Mutating a nanobody against a bacterial ribonuclease P protein

Target, the ribonuclease P protein component from a Flavobacteriaceae bacterium: MIIFMSVRKRIQIKKLKGKSTIDLLFEKGKVIRSKRLLLLSIKKPNKSIYHSGVSVPKKLFKKAVDRNRIKRQMRVAIAKLDESRLFEGYGMLTYRSNEKPSVKVLKEEIDTMFVSLKKD

Starting nanobody (VHH): QVQLVESGGGLVQAGGSLRLSCAASGRILLILTMGWFRQAPGKEREFVAVVYLFDGKTDYAHSVKGRFTISRDNAKNTVYLQMNSLKPEDTAVYYCAVDLLLGDDDDYKYWGQGTQVTVSS

Computed backbone of the complex, before any changes:
Amino acid sequence: MIIFMSVRKRIQIKKLKGKSTIDLLFEKGKVIRSKRLLLLSIKKPNKSIYHSGVSVPKKLFKKAVDRNRIKRQMRVAIAKLDESRLFEGYGMLTYRSNEKPSVKVLKEEIDTMFVSLKKD
Amino acid sequence: QVQLVESGGGLVQAGGSLRLSCAASGRILLILTMGWFRQAPGKEREFVAVVYLFDGKTDYAHSVKGRFTISRDNAKNTVYLQMNSLKPEDTAVYYCAVDLLLGDDDDYKYWGQGTQVTVSS
């Protein structure tokens, strides 16, 4: 039995790049919020790629080591998303709490945000 | 992206009170903080008060603690600065300012046009 596996295009994660693209996200991106996170997103079908950016504001964490740790945790959580959660387009995920997170909490919140975005 | 409109400035005698308002419009869901700065003639702009919108925490310059209170109207996207026990040294142009939830950048601070507060002795 050929498993009914239609060849689904798998959405690859690539780094969000380009000032003009980031500016467009801030101007026109859809805003989704959770307790600790904000996601700006633009859906744009192209080559099955989700362009992923993460951010931690300096006003919330003044030490670079803390910001880099949180950014790494966010990237890990995004990489562990079920691929059905991803969409083609652009996303900037920003941490918006002054409390240091766990990867588990980040994964749960990120999953919920992406589920919400997919239903729209 | 974000527009800020201040109001409530004016002339008041020492010991008096004023309430400043700052209404935000536009892409307000991106706002991380709202706050107040002031600039007296011949001086650099200085921090007065801030509120963090995600948890409601506030902070104040030492010179205004106990006299000024920043507060927020959740329904109107407006912050207030209640200024009590005003002194002549509080005379300045007061600016509303916001920081946005953006990439890595302190560079995304937006300012209102300012409102004059004058405290006469």

Residues are numbered sequentially along each chain, without an antibody numbering scheme. All structures and outcomes here were computed rather than measured, so every effect on binding is a prediction.

The site on the target ran from a helix bearing Asp23, Phe26 and Glu27, across strands bearing Val31, Arg33, Leu38, Leu40 and Thr94, to loops containing Pro57 to Leu60 and Arg96 to Asn98. Arg67 and Lys71 lay on another helix. In the starting nanobody, Arg27 of CDR1 hydrogen-bonded to the target backbone at Phe26, Glu27 and Gly29, while leucines from CDR1 and CDR3 covered nonpolar side chains. Each variant was built on and compared with the best design so far, called the reference.

The first variant, Y108L in CDR3, was computed to be unfavorable. The tyrosine had only grazed the target's Asp23, and the leucine found no lasting partner. The binder's Leu32 and Phe54 gained contacts with Pro57 and Arg96, respectively, so the contacts offered little explanation for the decline. Tyr108 stayed.

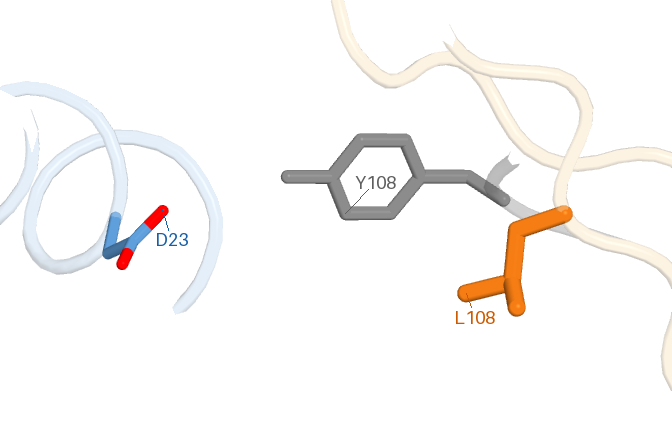
Y108L near the target's Asp23, with the old side chain in gray, the new one in orange and target residues in blue. Dashes in these pictures mark polar contacts in a single prediction; only those that persist from model to model count as bonds in the text.

Y52F and F54D in CDR2, combined with D104E in CDR3, were computed to be favorable. Tyr52 had brushed the target's Lys59, whereas the phenylalanine, lacking the hydroxyl, settled against Leu60. Position 54 traded aromatic contact with Leu60, Ser97 and Asn98 for salt bridges to Arg33 and Arg96. Asp104 had only skimmed Ser55 and Lys58, but the longer glutamate reached Lys71 and paired with it. The binder's Leu29 also gained a backbone hydrogen bond to Arg33. Acidic side chains plausibly suited this basic surface, though the variant could not apportion credit among its mutations. All three were carried into the new reference.

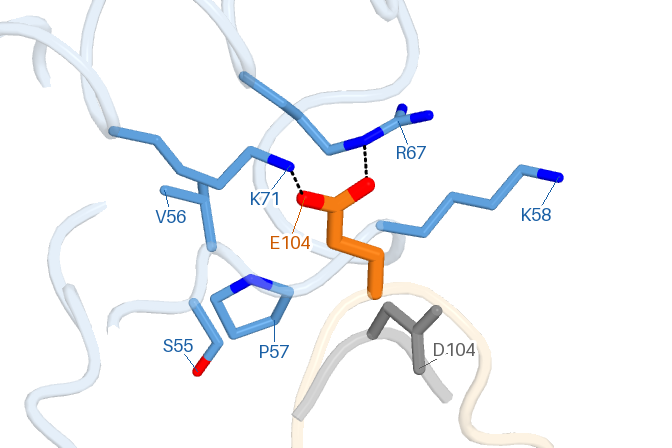
D104E with the target's Ser55 to Lys58, Arg67 and Lys71.

L101D, in CDR3, made essentially no computed difference. The leucine had rested against the target's Leu38, Thr94 and Arg96, and the aspartate touched Pro57 instead. The binder's Leu32 picked up Arg96, while its Leu29 lost both side-chain contact and the backbone hydrogen bond with Arg33. Giving up a nonpolar contact might have been expected to cost more, and the positive surroundings may have compensated. The reference kept Leu101.

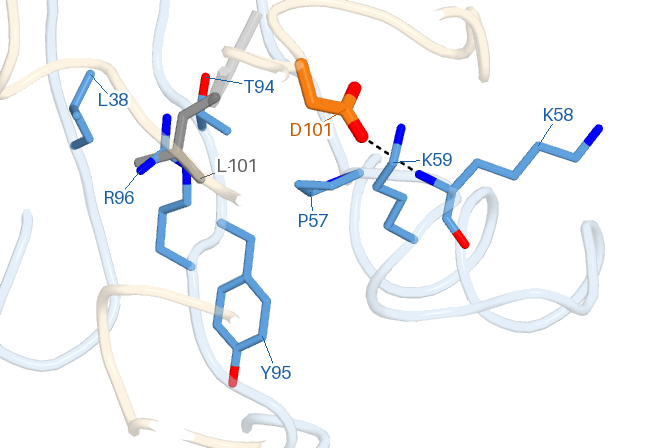
L101D among the target's Leu38, Pro57, Thr94 and Arg96.

The CDR1 mutation R27V was computed to be strongly unfavorable, and the nanobody could no longer be placed reliably on the target. The arginine had lain along Glu27 and hydrogen-bonded to the backbone of Phe26, Glu27 and Gly29. Carbonyls at the end of a helix are natural partners for a guanidinium group, and a short, nonpolar valine cannot replace that interaction. Arg27 probably served as an anchor, and it was retained.

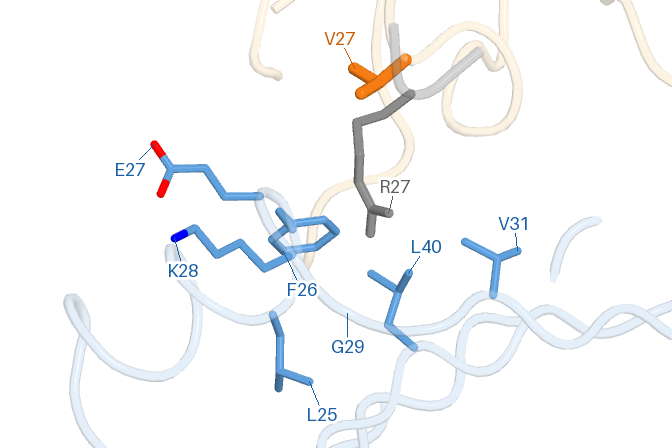
R27V beside the target's Phe26, Glu27, Lys28 and Gly29.

Lengthening an acidic side chain in CDR3 with D99E was computed to be unfavorable. Aspartate and glutamate both lay against the target's Lys59 and formed a salt bridge with it, but the binder's Asp54 lost its bridge to Arg33. The extra methylene brought no new partner and may have been awkward to accommodate. The mutation was dropped.

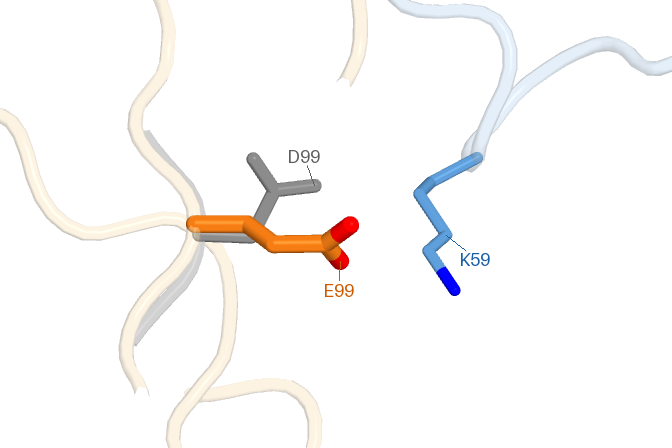
D99E next to the target's Lys59.

With L102Y, also in CDR3, the computed result was about level with the reference. Leucine had leaned on the target's Phe26, and tyrosine kept that contact while extending to Ile22. There was evidently room for a larger side chain beside this helix, but covering more nonpolar surface brought no clear return, so the tyrosine was not adopted.

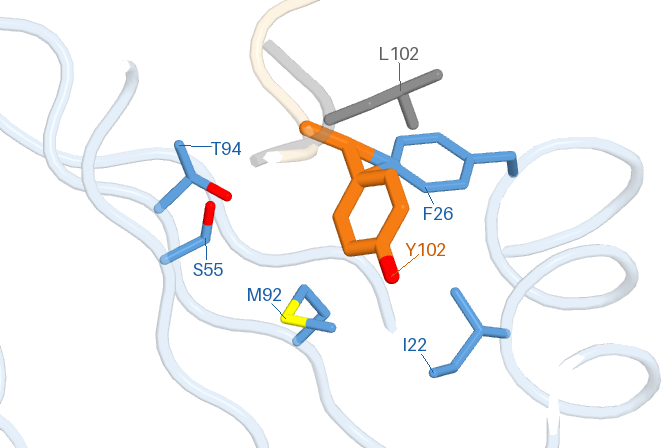
L102Y with the target's Ile22 and Phe26.

For T33D in CDR1, the computed effect was severely unfavorable. The threonine had made only glancing contact with the target's Lys59, and although an aspartate could in principle pair with that lysine, no dependable arrangement of the complex emerged. So light a contact did not explain so large a loss. Thr33 may have supported the shape of the binding loops, or occupied a place too enclosed for a charge. It was left unchanged.

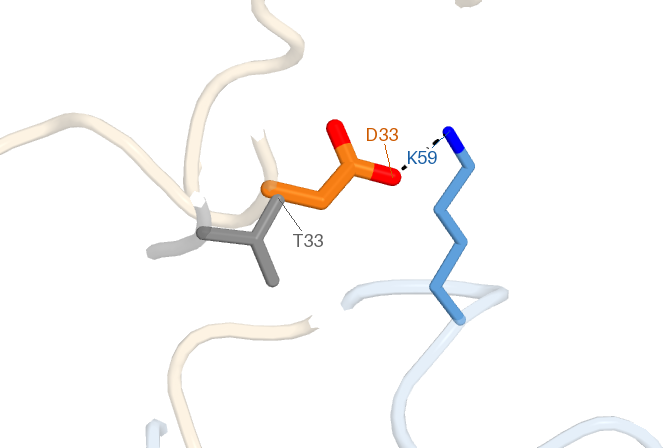
T33D near the target's Lys59.

Pairing R27W in CDR1 with L100I in CDR3 was computed to be highly unfavorable, leaving the binding mode uncertain. Leu100 had no persistent contact with the target, whereas Arg27 had supplied the hydrogen bonds to the backbone around Glu27. Tryptophan is large but lacks the charge and the array of donors of arginine. Given the result with valine, loss of the arginine was the likelier cause, although the isoleucine could have contributed. Neither mutation was kept.

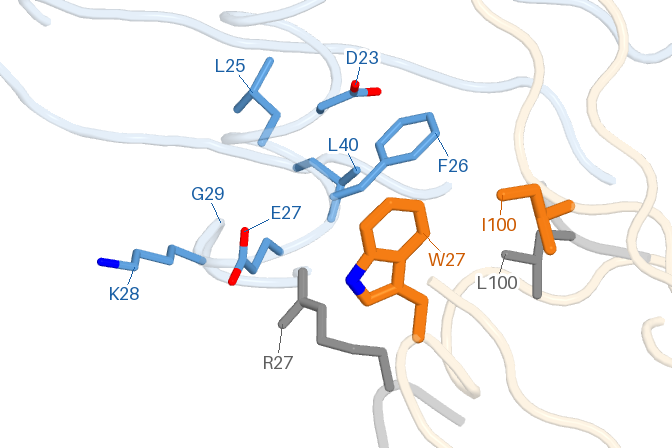
R27W and L100I, shown with target residues including Asp23, Phe26, Glu27 and Gly29.

K57R in CDR2 together with L102R in CDR3 was computed to be favorable. Lys57 had not engaged the target consistently, while the arginine lay against Asn98. Arg102 preserved the leucine's contact with Phe26 and added a salt bridge to Asp23. An arginine can lay its stem on an aromatic ring and still present a charge to a neighboring acid, which may be what tyrosine had lacked there. The backbone hydrogen bond from the binder's Leu29 to Arg33 was lost. Both arginines entered the reference, with their separate contributions unresolved.

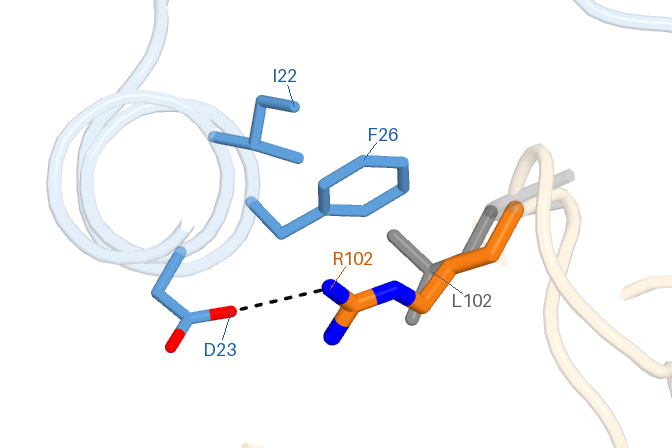
L102R with the target's Ile22, Asp23 and Phe26.

Restoring the original phenylalanine in CDR2 with D54F was computed to be unfavorable. In this reference Asp54 no longer showed its earlier salt bridges and sat only loosely by the target's Leu60, Arg96, Ser97 and Asn98. The ring made firmer contact with those residues, but the binder's Arg57 lost Asn98 and its Asp99 lost close contact with Lys59. Bulk at position 54 may have displaced its neighbors, or the negative charge may have helped even without a fixed partner. This single reversal supported keeping the aspartate.

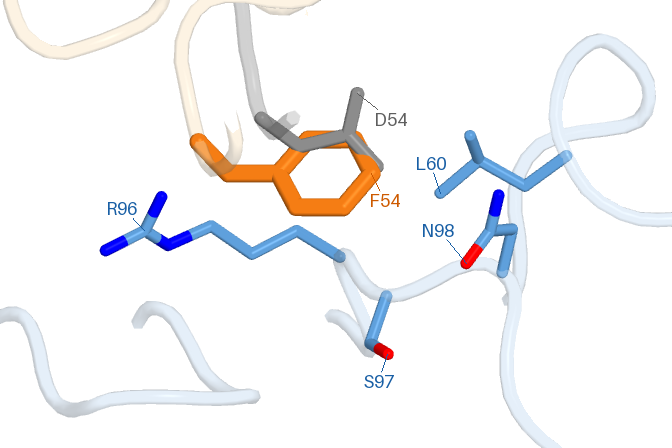
D54F against the target's Leu60, Arg96, Ser97 and Asn98.

Trimming CDR3 with D99A was computed to be favorable. The alanine still touched the target's Lys59, although the aspartate's salt bridge was gone. Since glutamate had done worse than aspartate, the series suggested that a small side chain mattered more here than an ion pair. A carboxylate pays a price for leaving water, and its bridge may not have repaid it. Ala99 became part of the reference.

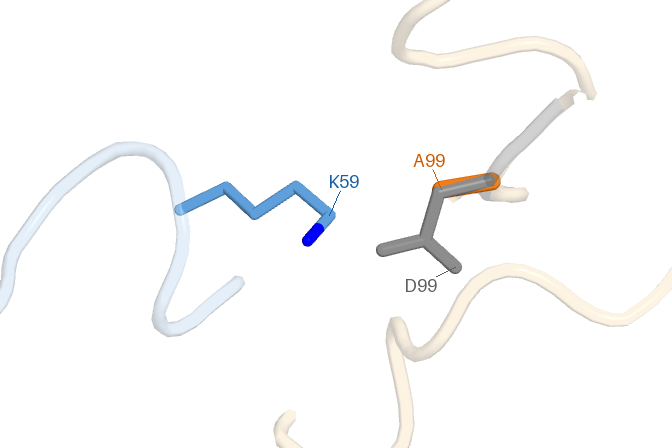
D99A beside the target's Lys59.

The computed effect of R57L in CDR2 plus L101F in CDR3 was unfavorable. Leu57 gave up the arginine's contact with the target's Asn98, while Phe101 met the same Leu38, Thr94 and Arg96 as the leucine had. Elsewhere, the binder's Glu104 lost its contact and salt bridge with Arg67, although Leu29 regained its backbone hydrogen bond and Asp54 its salt bridge, both to Arg33. Either the missing arginine or a shift of CDR3 around the larger ring could have been responsible, and both mutations were set aside.

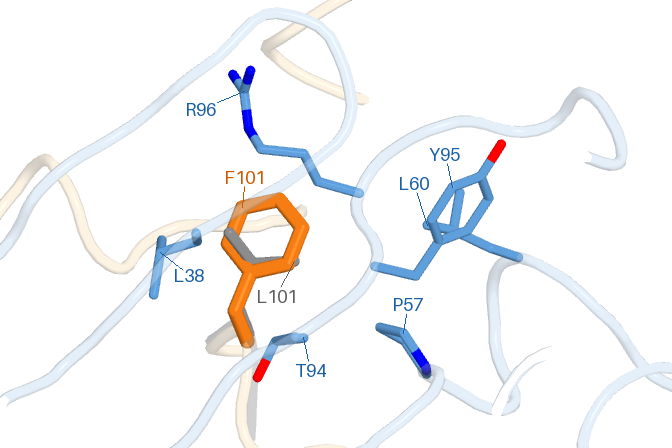
L101F with the target's Leu38, Thr94 and Arg96.

Y108E was computed to be roughly neutral. By this stage Tyr108 of CDR3 lay against the target's Lys59, and glutamate exchanged that contact for a salt bridge. An aromatic ring along the lysine and an acid near its tip appeared to be comparable solutions, whereas leucine, tested in the starting design, had engaged nothing. The tyrosine remained.

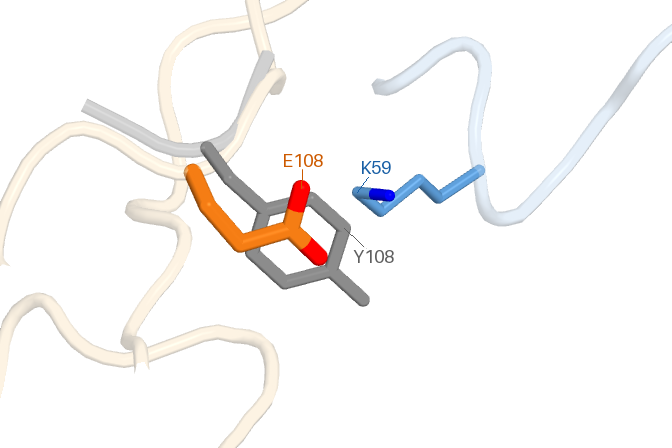
Y108E next to the target's Lys59.

Swapping isomers in CDR1 with L30I left the computed outcome about the same. Leucine had fitted against the target's Val31, Leu38 and Leu40, while isoleucine, which branches closer to the backbone, touched these and Phe26 only lightly. The binder's Leu29 and Asp54 recovered their polar links to Arg33, and Arg57 lost Asn98. These changes may have offset one another, and Leu30 stayed in the reference.

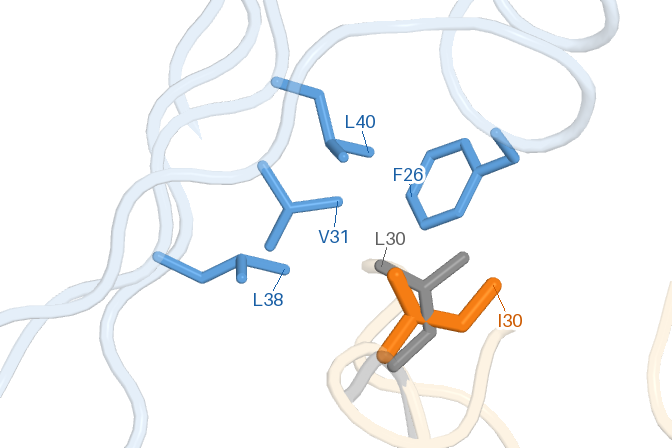
L30I over the target's Phe26, Val31, Leu38 and Leu40.

Two lysines in CDR2, D54K and R57K, were computed to be markedly unfavorable. Asp54 had been in slight contact with the target's Arg96, whereas Lys54 hydrogen-bonded to the backbone of Lys35. Lys57 retained only a weak touch on Asn98, and the binder's Leu32 lost Pro57. Earlier references had carried Lys57, so reversing the charge near Arg33 and Arg96 was the more suspicious change, though it was not tested alone. The reference stood.

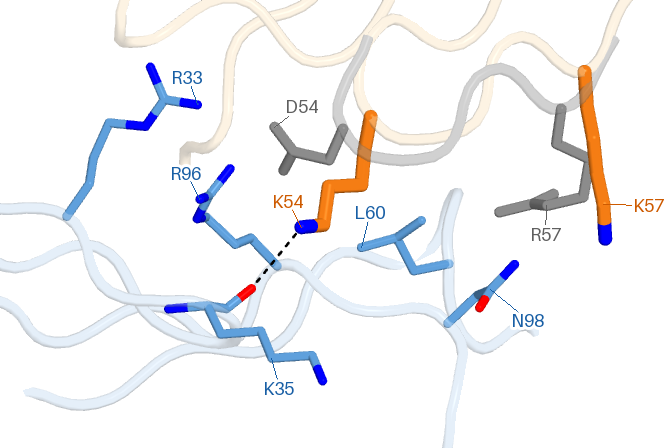
D54K and R57K with the target's Arg33, Lys35, Arg96 and Asn98.

F52L, in CDR2, was computed to be unfavorable. The phenylalanine had covered the target's Lys59 and Leu60, and the smaller leucine only just reached Leu60. The binder's Leu29 and Asp54 again linked to Arg33, but this did not make up the difference. The broad ring probably filled the space against this loop better, and Phe52 was kept.

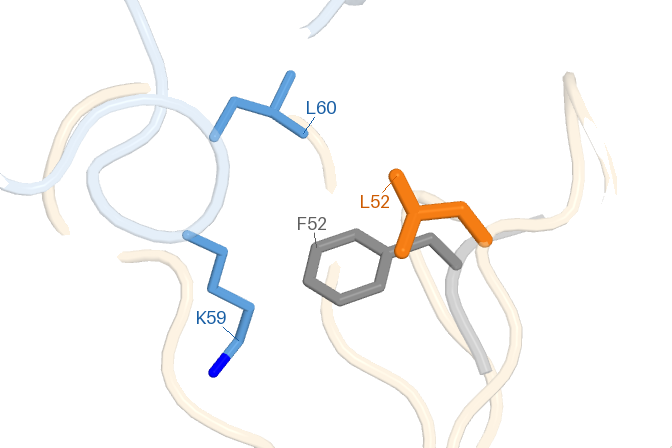
F52L against the target's Lys59 and Leu60.

The best design overall was the reference established by D99A, carrying Y52F, F54D, K57R, D99A, L102R and D104E. It was computed to be far more favorable than the start, with moderate confidence in the modeled interface.

Final nanobody: QVQLVESGGGLVQAGGSLRLSCAASGRILLILTMGWFRQAPGKEREFVAVVFLDDGRTDYAHSVKGRFTISRDNAKNTVYLQMNSLKPEDTAVYYCAVALLRGEDDDYKYWGQGTQVTVSS

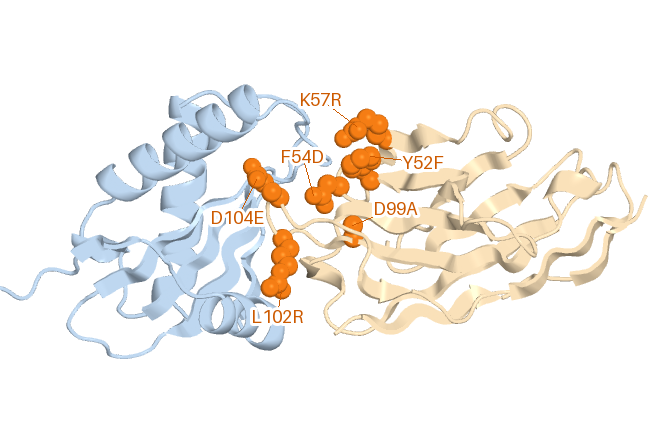
The whole final complex, with the target in pale blue, the binder in pale orange and side chains that differ from the start as orange spheres.

Taken together, the predictions favored a binder with arginine at position 27 to engage the target backbone at Phe26, Glu27 and Gly29, and an aromatic ring at 52 against Lys59 and Leu60. The binder's Leu29, Leu30, Leu32 and Leu101 supplied nonpolar contact across the strands and the Pro57 to Leu60 loop, although 30 tolerated isoleucine and 101 aspartate. Around the target's Lys59, the preference was for a small residue at 99 and tyrosine or glutamate at 108, with the binder's Asp106, never varied, hydrogen-bonding to the backbone of Lys58 and Lys59.

Charge was best matched locally, with aspartate at 54 near the target's Arg96. The favored combinations also placed Glu104 by Arg67 and Lys71, Arg102 by Asp23 and Phe26, and Arg57 by Asn98, though none of those was tested alone. The predictions argued against replacing Arg27, putting aspartate at 33 or glutamate at 99, using leucine at 52 or 108, restoring phenylalanine at 54, and placing lysines at 54 and 57 together. Even on this basic target, an acid helped only in the right place, and a salt bridge did not guarantee better predicted binding.